# Reading an antibody interface on a helical repeat protein

An arginine on a helix of the target offers an antibody a positive charge to answer and a long side chain to lie against. Around it are greasy patches, a nearby lysine, and a loop rich in polar and acidic groups. The target is a tetratricopeptide repeat protein from Cytophagales, possibly a single domain of it; such repeats are stacked helix pairs that often serve as protein-binding surfaces. No experiment stands behind these pages: the structures and the binding outcomes alike are computed.

Target sequence: MSNLSRIDLLKQFVKDEPDNPFNLYALALEYQNTDVGQAVRYFDQLLAQHPEYLPTYFHAAALQAELEAIEKAQVIYKAGIELATAQNDQHSLRELKNAYQNFLFENDLED

Starting binder, an antibody Fv (VH and VL): VH: QVQLQQSGTELKKPGASVKISCKATGYSITDYGMEWIKQRPGHGLEWIGEIVPFIDTTNYNENFKGKATFTANTSSNTVYMQLSSLTSEDSAVYYCARREFLKGLDYWGQGTLVTVSA VL: DIVMTQSQKFMSTSVGDRVSVTCKASQNYKVGVAWYQEKPGQSPKTLIYSATTRASGVPDRFTGSASGTDFTLTITNVQSEDLAEYFCQQSAGGRITFGGGTKLEIK

Modelled complex:
């Protein structure tokens, strides 16, 4: 199945299940390597509608950092770390903290 | 400057319908979700639902399914809510509001008063 | 389902005082929590988002805080223009849920 065919299918899934964050997340991932502008739009919508959906934060923050949107990336990393803590998700918390520390180092920032 | 301008006060009879407009300036409605909120005296704020034009979705609070319908016209940068089969319970102030990244609502319309009386 | 409870419907205070408006959520996270101010005759205005972050242009006498499922909007050095209804809100699961509101009167 081509990337375009998978995107069309995922768009239909979003319409069928508008409350399911996974479909928006899958769309953002499909776009992130082919149309970064669309990936940002889907990640931003996901963070607006489903701020409790933890998987978004790692990828959304990393993409913003790659786009040199430093302030936005930092906001997303910090919110993700708070959320992982609140959900008691130690694996995700460790991943996000590591990514955040690398982000701070690469951008010469202090927390 | 972001602004949301709503259509004016509506006086309707039971059984009629009404269509409220919300015109955005200062940004494109294709970039954000738009929320609709009902406020009745003594009942606080109640979320009706959301339209997200760029993903072509609507999502309704269960209490408003069949009552409210959202549409958008991107060329006029305007979102609409239609309320059908009006009853006195539909008498309220209705707001549109823009949903922003990692928070609730950052800009609100001025509100539209709908009064339903025999 | 998210439930937001504001148990105090009315509060009365005086200019210069400190007042706290409380909101209890059914779920323990801050990221989707916001506070709104609705002054008489005006539409609501965002004061606080993500439980603790002030919106642009909001005076620093407004602060948001969180402890578990308890969220608090604190107003220090209350001014006469703070006469308003205050709503908490949580965004989750593609939905928005509001607290019942707290009307603040200034003596």
């Amino acid at each position: 199945m081509s990337n375009l065919s998978r995107i069309d299918l995922l768009k239909q899934f979003v319409k069928d299940e508008p409350d399911n964050p996974f479909n928006l997340y899958a769309l953002a991932l499909e776009y992130q390597n082919t149309d970064v502008g669309q990936a940002v739009r889907y990640f931003d919508q996901l963070l607006a509608q489903h701020p409790e959906y933890l998987p978004t934060y790692f990828h959304a923050a990393a993409l913003q950092a790659e786009l040199e949107a430093i302030e936005k990336a930092q906001v997303i990393y910090k919110a993700g770390i708070e959320l992982a803590t609140a959900q008691n998700d130690q694996h995700s918390l460790r991943e996000l903290k590591n990514a955040y520390q690398n982000f701070l180092f690469e951008n010469d920032l202090e927390d | 400057q972001v602004q949301l301008q709503q259509s004016g006060t509506e006086l309707k009879k039971p059984g009629a319908s009404v269509k409220i407009s919300c015109k955005a300036t200062g940004y494109s409605i294709t970039d954000y979700g738009m929320e609709w909120i009902k406020q009745r005296p003594g009942h606080g704020l109640e979320w009706i639902g959301e339209i997200v034009p760029f993903i072509d979705t609507t999502n309704y609070n269960e209490n408003f399914k069949g009552k409210a319908t959202f549409t958008a016209n991107t060329s006029s940068n305007t979102v609409y809510m239609q309320l059908s089969s009006l009853t006195s319970e539909d008498s309220a102030v209705y707001y549109c509001a823009r949903r922003e990244f990692l928070k609730g609502l950052d800009y609100w319309g001025q509100g539209t008063l709908v009064t339903v009386s025999a | 389902d998210i439930v937001m409870t504001q148990s105090q419907k009315f509060m009365s205070t005086s200019v210069g005082d400190r007042v706290s408006v409380t909101c209890k959520a059914s779920q323990n996270y801050k990221v989707g929590v916001a506070w709104y101010q609705e002054k008489p005759g005006q539409s609501p205005k965002t004061l606080i988002y993500s439980a603790t972050t002030r919106a642009s242009g909001v005076p620093d006498r407004f602060t948001g805080s969180a402890s578990g499922t308890d969220f608090t909007l604190t107003i220090t050095n209350v001014q006469s223009e703070d006469l308003a209804e205050y709503f908490c809100q949580q965004s989750a699961g593609g939905r928005i849920t509001f607290g019942g509101g707290t009307k603040l009167e200034i003596k």

Numbering runs sequentially along each chain, not by an antibody scheme. The arginine is target Arg41. In the starting model, VH Asp31 forms a salt bridge with it and VH Phe54 lies against it. VH Asp56 pairs with target Lys15, VH Ile55 sits on Leu24 and Tyr42, and VH Phe101 and Leu102 cover Leu47. VL lines the loop at His50, Pro51 and Glu52. Each trial below is compared with the parent sequence, meaning the best design so far.

## VH R99G/VL Y29N

Are VH R99G in CDR-H3 and VL Y29N in CDR-L1, made together, expected to be affinity-enhancing or affinity-reducing?

Result: Expected to be neither. In the parent, the side chain of VH Arg99 hydrogen-bonds to the backbone of target Ala48 and rests on that residue; Gly99 has no steady contact. VL Tyr29 covers target Glu52 and Leu83, while Asn29 only grazes them and Pro51. The contacts do not explain why these losses cost so little. The parent sequence stays as it was.

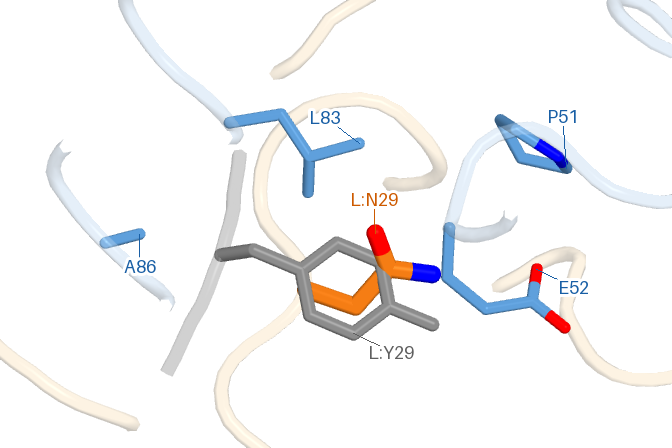
VL Y29N near target Pro51, Glu52, Leu83 and Ala86, with the old side chain gray, the new one orange and the target residues blue. Throughout, dashed lines are the polar contacts of just the one model drawn; only those that persist from model to model count as bonds in the text.

## VH I55L

For the VH I55L variant, in CDR-H2, indicate the direction of any change in binding to the target.

Result: Upward: binding is predicted to improve. Ile55 sits against target Leu24 and Tyr42; Leu55 keeps both and adds Gln45. The two side chains are equally greasy and differ only in branching, so the likely reason is a better fit to the same patch. VH Leu55 joins the parent sequence.

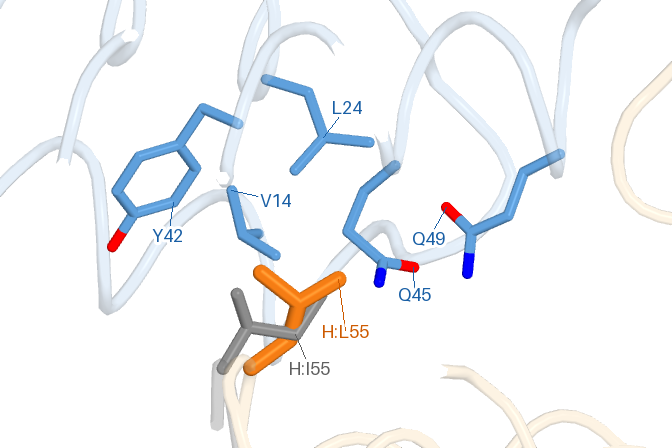
VH I55L beside target Val14, Leu24, Tyr42, Gln45 and Gln49.

## VH D56E/VL G94I

Weaker or stronger: the binder with VH D56E in CDR-H2 and VL G94I in CDR-L3?

Result: Stronger, by prediction. VH Glu56 keeps the salt bridge to target Lys15 that Asp56 makes. VL Gly94 has no side chain to offer; Ile94 covers target Pro18, Gln49 and His50 and retains the backbone-to-backbone hydrogen bond with Gln49, though the one to His50 goes. VH Asn59 also loses its hydrogen bond to target Asp19. The added greasy surface at VL 94 may help, but the pair is not separated here. Both mutations are carried forward.

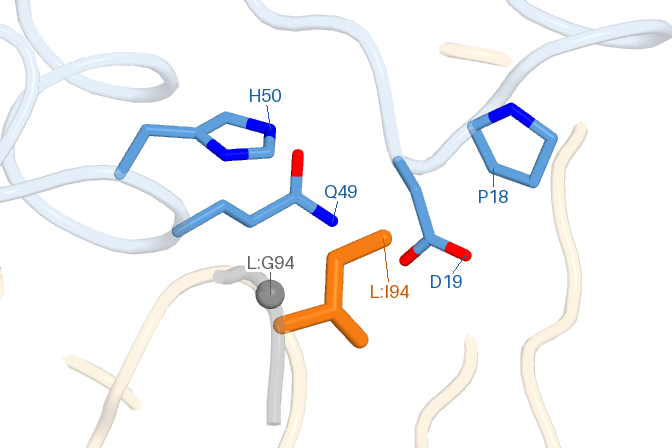
VL G94I beside target Pro18, Asp19, Gln49 and His50.

## VH L55N

Is VH L55N expected to be affinity-enhancing or affinity-reducing?

Result: Expected to be strongly reducing. In the current parent, Leu55 touches target Val14, Leu24, Tyr42 and Gln45. Asn55 keeps Tyr42 and gains a hydrogen bond to Gln45, but gives up Val14 and Leu24. Elsewhere the backbone hydrogen bond from VH Thr30 to target Arg41 disappears, while a few VH and VL contacts near Gln49 and Asp19 appear. A polar side chain probably pays poorly on a mostly nonpolar patch. Leu55 stays.

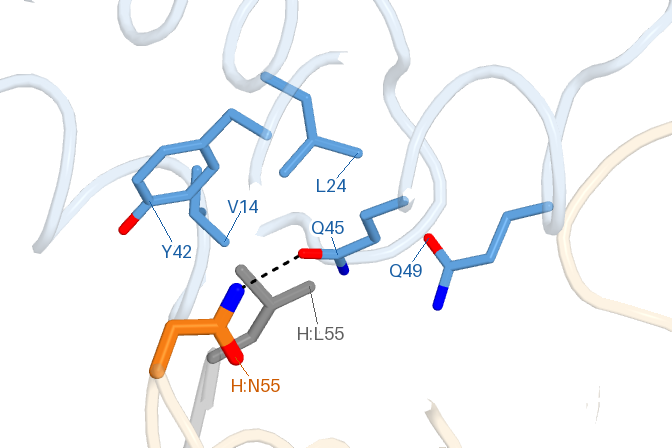
VH L55N beside target Val14, Leu24, Tyr42, Gln45 and Gln49.

## VL V31M

For the VL V31M variant, in CDR-L1, indicate the direction of any change in binding to the target.

Result: Downward: binding is predicted to deteriorate. Val31 nestles against target Pro51 and Ala79; Met31 keeps only Ala79. Both residues are hydrophobic, so the longer, more flexible side chain may simply fit this spot less well. Val31 stays.

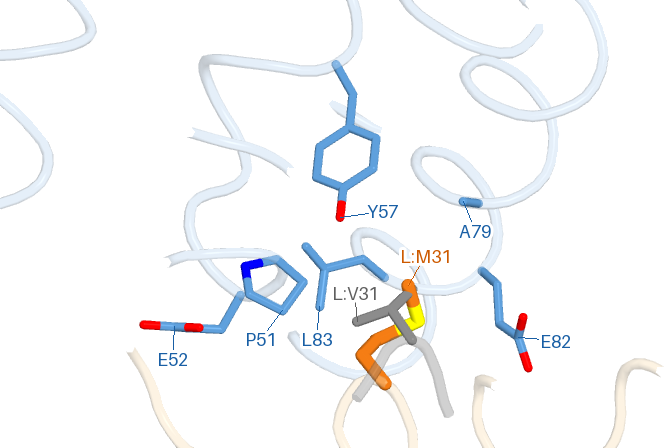
VL V31M near target Pro51, Glu52, Tyr57, Ala79, Glu82 and Leu83.

## VH E100A/VL Y29N

Weaker or stronger: the binder with VH E100A in CDR-H3 and VL Y29N?

Result: Much weaker, by prediction. VH Glu100 has only a glancing approach to target Ala48, and Ala100 a similar one to Val75. VL Tyr29 now covers target Glu52, Leu83, Ala86 and Gln87, and Asn29 holds none of them. The binder is also modelled in a different position on the target, so the drop cannot be pinned on either mutation. The parent sequence is unchanged.

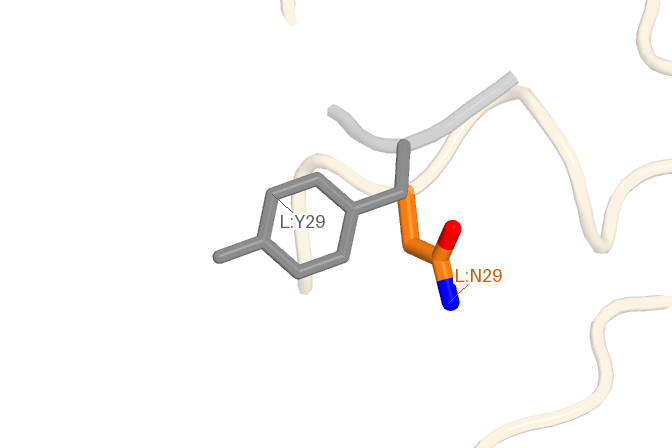
VL Y29N, with the old binder laid onto the new pose; no target residue is close enough to be drawn.

## VL G32A

Is VL G32A, in CDR-L1, expected to be affinity-enhancing or affinity-reducing?

Result: Expected to be neither. Gly32 comes only marginally near target Pro51, and Ala32 has no steady contact. A single methyl group at the margin of the interface plausibly changes little. Gly32 stays.

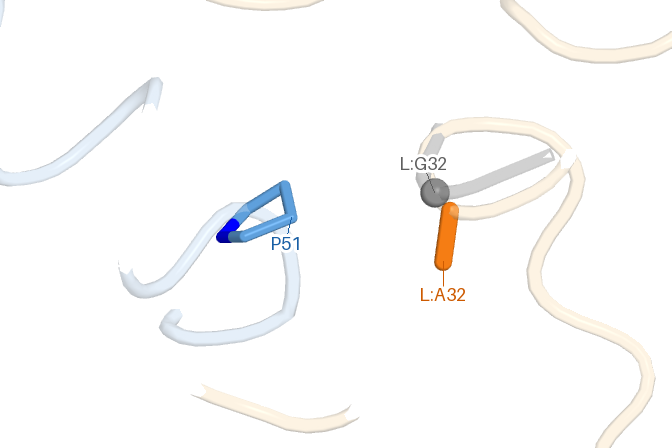
VL G32A near target Pro51.

## VH G33S/VL Y29N

For the variant with VH G33S in CDR-H1 and VL Y29N, indicate the direction of any change in binding to the target.

Result: Downward: binding is predicted to deteriorate. VH residue 33 brushes target Gln45 as either glycine or serine. VL Asn29 retains only a faint contact with target Glu52 in place of tyrosine's broad one. VH Leu55 also loses Gln45, and VL Val31 loses Ala79. Losing the large aromatic ring may contribute, but the serine cannot be cleared. Neither mutation is kept.

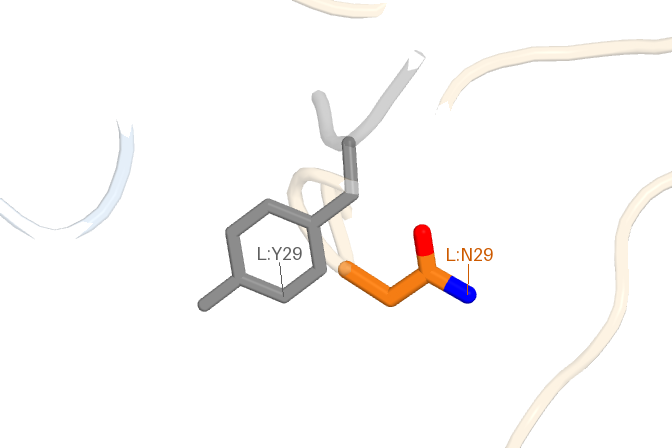
VL Y29N, with the old binder laid onto the new pose; no target residue is close enough to be drawn.

## VH T57L/VL V31F

Weaker or stronger: the binder with VH T57L in CDR-H2 and VL V31F?

Result: Much weaker, by prediction. VH residue 57 lies along target Lys15 before and after. VL Phe31 keeps Pro51 and adds Glu82 and Leu83, but loses Ala79. Around them, VH Leu55 lets go of Gln45, VH Arg99 shifts from Ala48 to Gln49, and VL Ile94 trades its backbone hydrogen bond with Gln49 for contact with Asp19. One or both larger side chains may disturb their neighbors; which one matters is unresolved. The parent sequence stands.

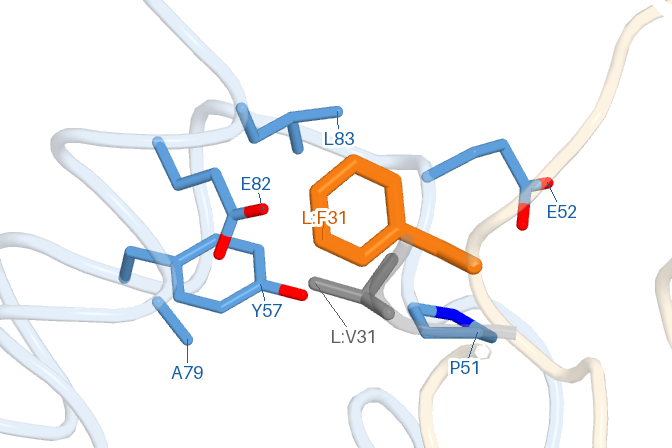
VL V31F near target Pro51, Glu52, Tyr57, Ala79, Glu82 and Leu83.

## VH T30I/VH F101L

Are VH T30I in CDR-H1 and VH F101L in CDR-H3, made together, expected to be affinity-enhancing or affinity-reducing?

Result: Expected to be enhancing. Thr30 makes a backbone hydrogen bond to target Arg41, and Ile30 merely skims that residue. Phe101 spans target Asp44, Leu47, Lys72 and Ile76; Leu101 keeps the first two and reaches Ala48 instead of the others. VH Asp31 gains a backbone hydrogen bond to Gln45, while VH Leu55 loses Val14. The smaller greasy side chain at 101 may settle better, though the contacts do not show which mutation helps. Both enter the parent sequence.

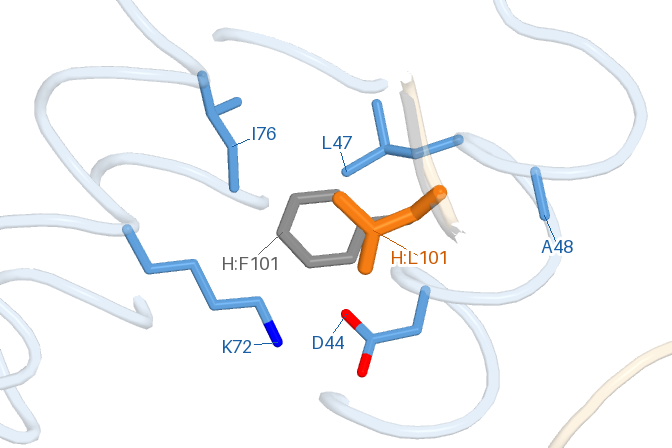
VH F101L near target Asp44, Leu47, Ala48, Lys72 and Ile76.

## VH L55K/VH L102F

For the variant with VH L55K in CDR-H2 and VH L102F in CDR-H3, indicate the direction of any change in binding to the target.

Result: Downward: binding is predicted to deteriorate badly. In the parent, Leu55 meets target Leu24, Tyr42 and Gln45, and Leu102 meets Leu47, Tyr57 and Ile76. The variant cannot be placed on the target with any confidence, so its new contacts cannot be read. A charged lysine suits the nonpolar part of the 55 site poorly, which may be one cause. Both leucines stay.

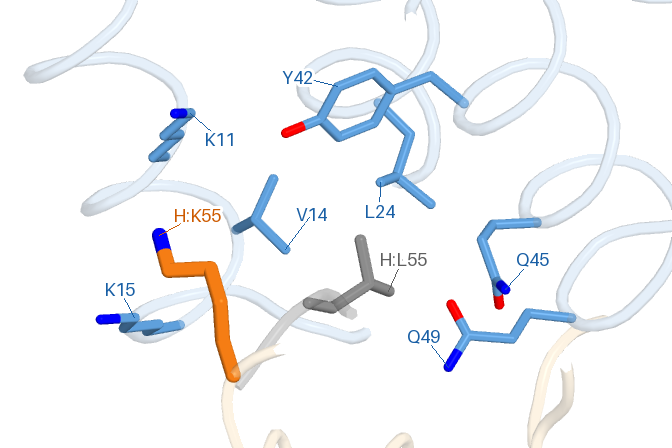
VH L55K, with the variant laid onto the earlier design's pose, near target Lys11, Val14, Lys15, Leu24, Tyr42, Gln45 and Gln49.

## VL V31T/VL I94K

Weaker or stronger: the binder with VL V31T in CDR-L1 and VL I94K in CDR-L3?

Result: Much weaker, by prediction. Thr31 keeps only a trace of contact with target Pro51 and loses Ala79. Lys94 still touches Pro18 and His50, keeps the backbone hydrogen bond with Gln49, and adds a side-chain hydrogen bond to the backbone of Pro18. VL Tyr29 loses Gln87. Both mutations replace a greasy side chain with a polar one, a plausible shared fault, but their shares are unknown. Val31 and Ile94 stay.

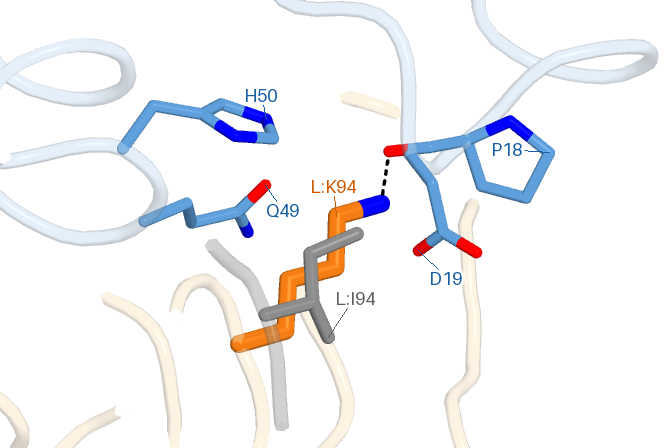
VL I94K near target Pro18, Asp19, Gln49 and His50.

## VL G32A on the newer parent

Is VL G32A expected to be affinity-enhancing or affinity-reducing now that the parent carries VH Ile30 and Leu101?

Result: Expected to be neither. Neither Gly32 nor Ala32 has a steady contact with the target here, which fits the lack of change. Gly32 stays.

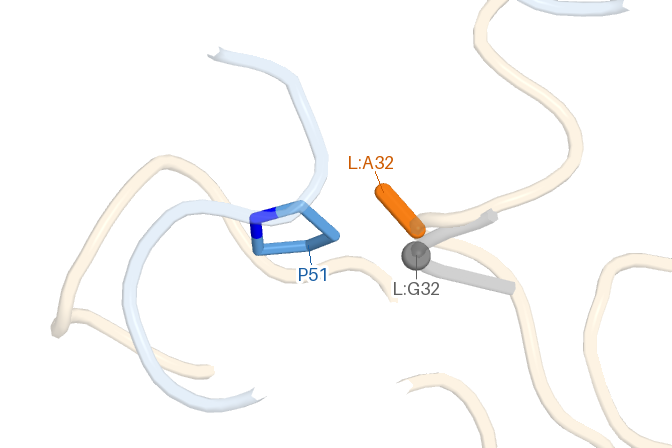
VL G32A, with target Pro51 drawn.

## VH F54Y/VL V31F

For the variant with VH F54Y in CDR-H2 and VL V31F, indicate the direction of any change in binding to the target.

Result: Downward: binding is predicted to deteriorate badly. Phe54 covers target Arg41, Tyr42 and Gln45; Tyr54 gives up Gln45 and gains a hydrogen bond to Gln38. VL Phe31 keeps Pro51 and Ala79 and adds Glu82 and Leu83, while VL Tyr29 loses Gln87. On contacts alone this looks like a fair exchange, so the size of the drop goes unexplained. The parent sequence is unchanged.

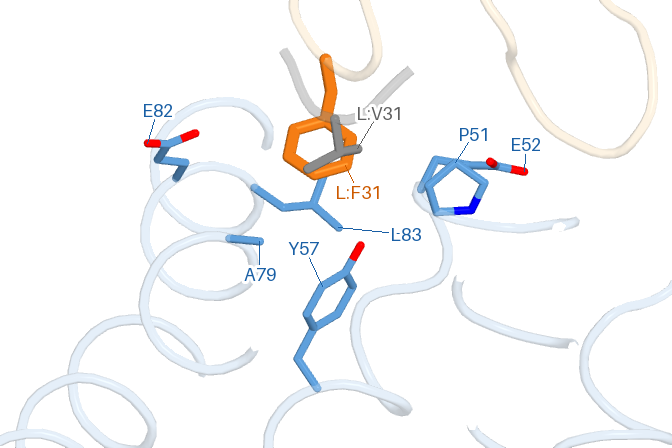
VL V31F near target Pro51, Glu52, Tyr57, Ala79, Glu82 and Leu83.

## VH D31F/VH L102T

Weaker or stronger: the binder with VH D31F in CDR-H1 and VH L102T in CDR-H3?

Result: Much weaker, by prediction. Asp31 holds target Arg41 by a salt bridge and Gln45 by a backbone hydrogen bond; Leu102 covers Leu47, Tyr57 and Ile76. No reliable placement emerges for the variant. Phenylalanine cannot replace the negative charge facing Arg41, a likely part of the loss, though L102T may share it. Asp31 and Leu102 stay.

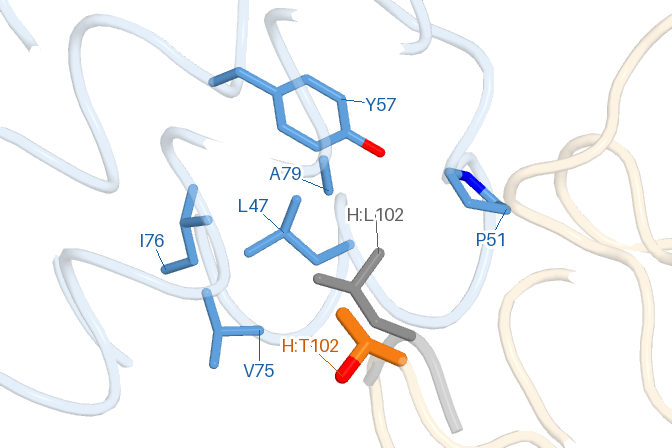
VH L102T, with the variant laid onto the earlier design's pose, near target Leu47, Pro51, Tyr57, Val75, Ile76 and Ala79.

## VH L55P/VL I94V

Are VH L55P in CDR-H2 and VL I94V in CDR-L3, made together, expected to be affinity-enhancing or affinity-reducing?

Result: Expected to be strongly reducing. Leu55 contacts target Leu24, Tyr42 and Gln45, and Ile94 contacts Pro18, Gln49 and His50. The variant's position on the target is too uncertain to interpret. Proline stiffens the backbone, and that may upset the loop; I94V is the milder change, but it is not tested alone. The parent sequence stays.

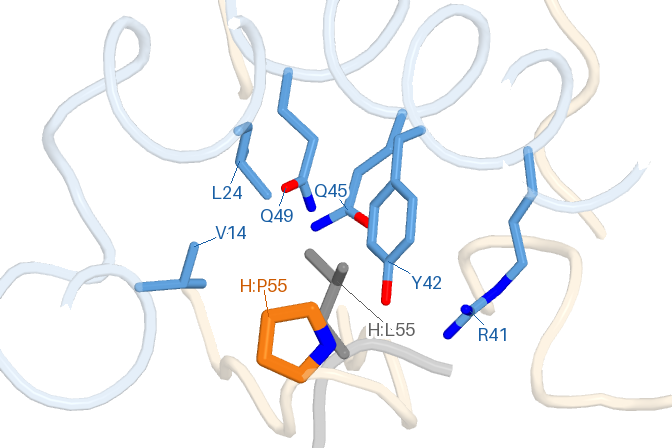
VH L55P near target Val14, Leu24, Arg41, Tyr42, Gln45 and Gln49.

## The best design

The overall best is the parent sequence formed with VH T30I/F101L. Relative to the start it carries VH T30I, I55L, D56E and F101L, and VL G94I, and it is predicted to bind far better.

Final binder: VH: QVQLQQSGTELKKPGASVKISCKATGYSIIDYGMEWIKQRPGHGLEWIGEIVPFLETTNYNENFKGKATFTANTSSNTVYMQLSSLTSEDSAVYYCARRELLKGLDYWGQGTLVTVSA VL: DIVMTQSQKFMSTSVGDRVSVTCKASQNYKVGVAWYQEKPGQSPKTLIYSATTRASGVPDRFTGSASGTDFTLTITNVQSEDLAEYFCQQSAGIRITFGGGTKLEIK

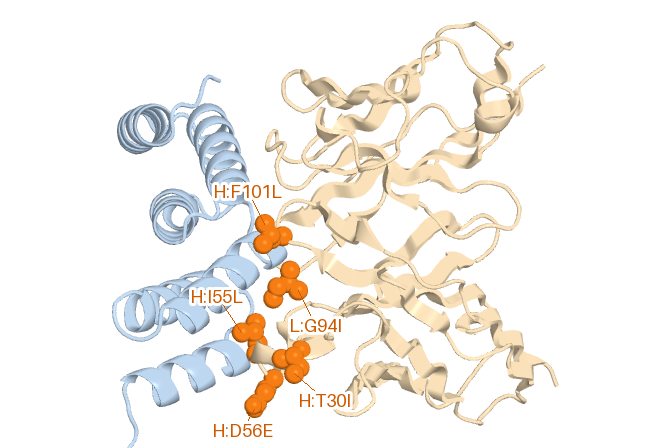
The whole final complex, target pale blue and binder pale orange, with the side chains that differ from the start as orange spheres.

## What this target wants from a binder

The clearest lesson is at VH 55. Facing target Leu24, Tyr42 and Gln45, the predictions favor leucine over isoleucine, and asparagine alone is costly. Lysine and proline also fail there, though each has a companion mutation.

Charge should answer charge. The models pair VH Asp31 with target Arg41 and an acid at VH 56 with Lys15; aspartate and glutamate both make the latter bridge. Replacing Asp31 coincides with a large predicted loss, but only alongside L102T.

In CDR-H3, leucine at 101 and 102 gives a compact greasy surface over Leu47 and its neighbors. Support for Leu101 comes from a paired trial, and both replacements of Leu102 fail in company. Phe54 is likewise best left alone, with the same caution.

On VL, the predictions favor a small, branched, greasy residue at 31, against Pro51 and Ala79: methionine alone is worse, and phenylalanine and threonine appear only in losing pairs. Isoleucine at 94 suits Pro18, Gln49 and His50, though its benefit is never isolated. Tyr29 is less certain, since its change to asparagine, always made with a partner, ranges from neutral to very harmful. VL 32 tolerates alanine without gain.

What to avoid, then, is polarity or charge on the greasy patches, loss of the acids facing Arg41 and Lys15, and the assumption that more contacts mean stronger predicted binding.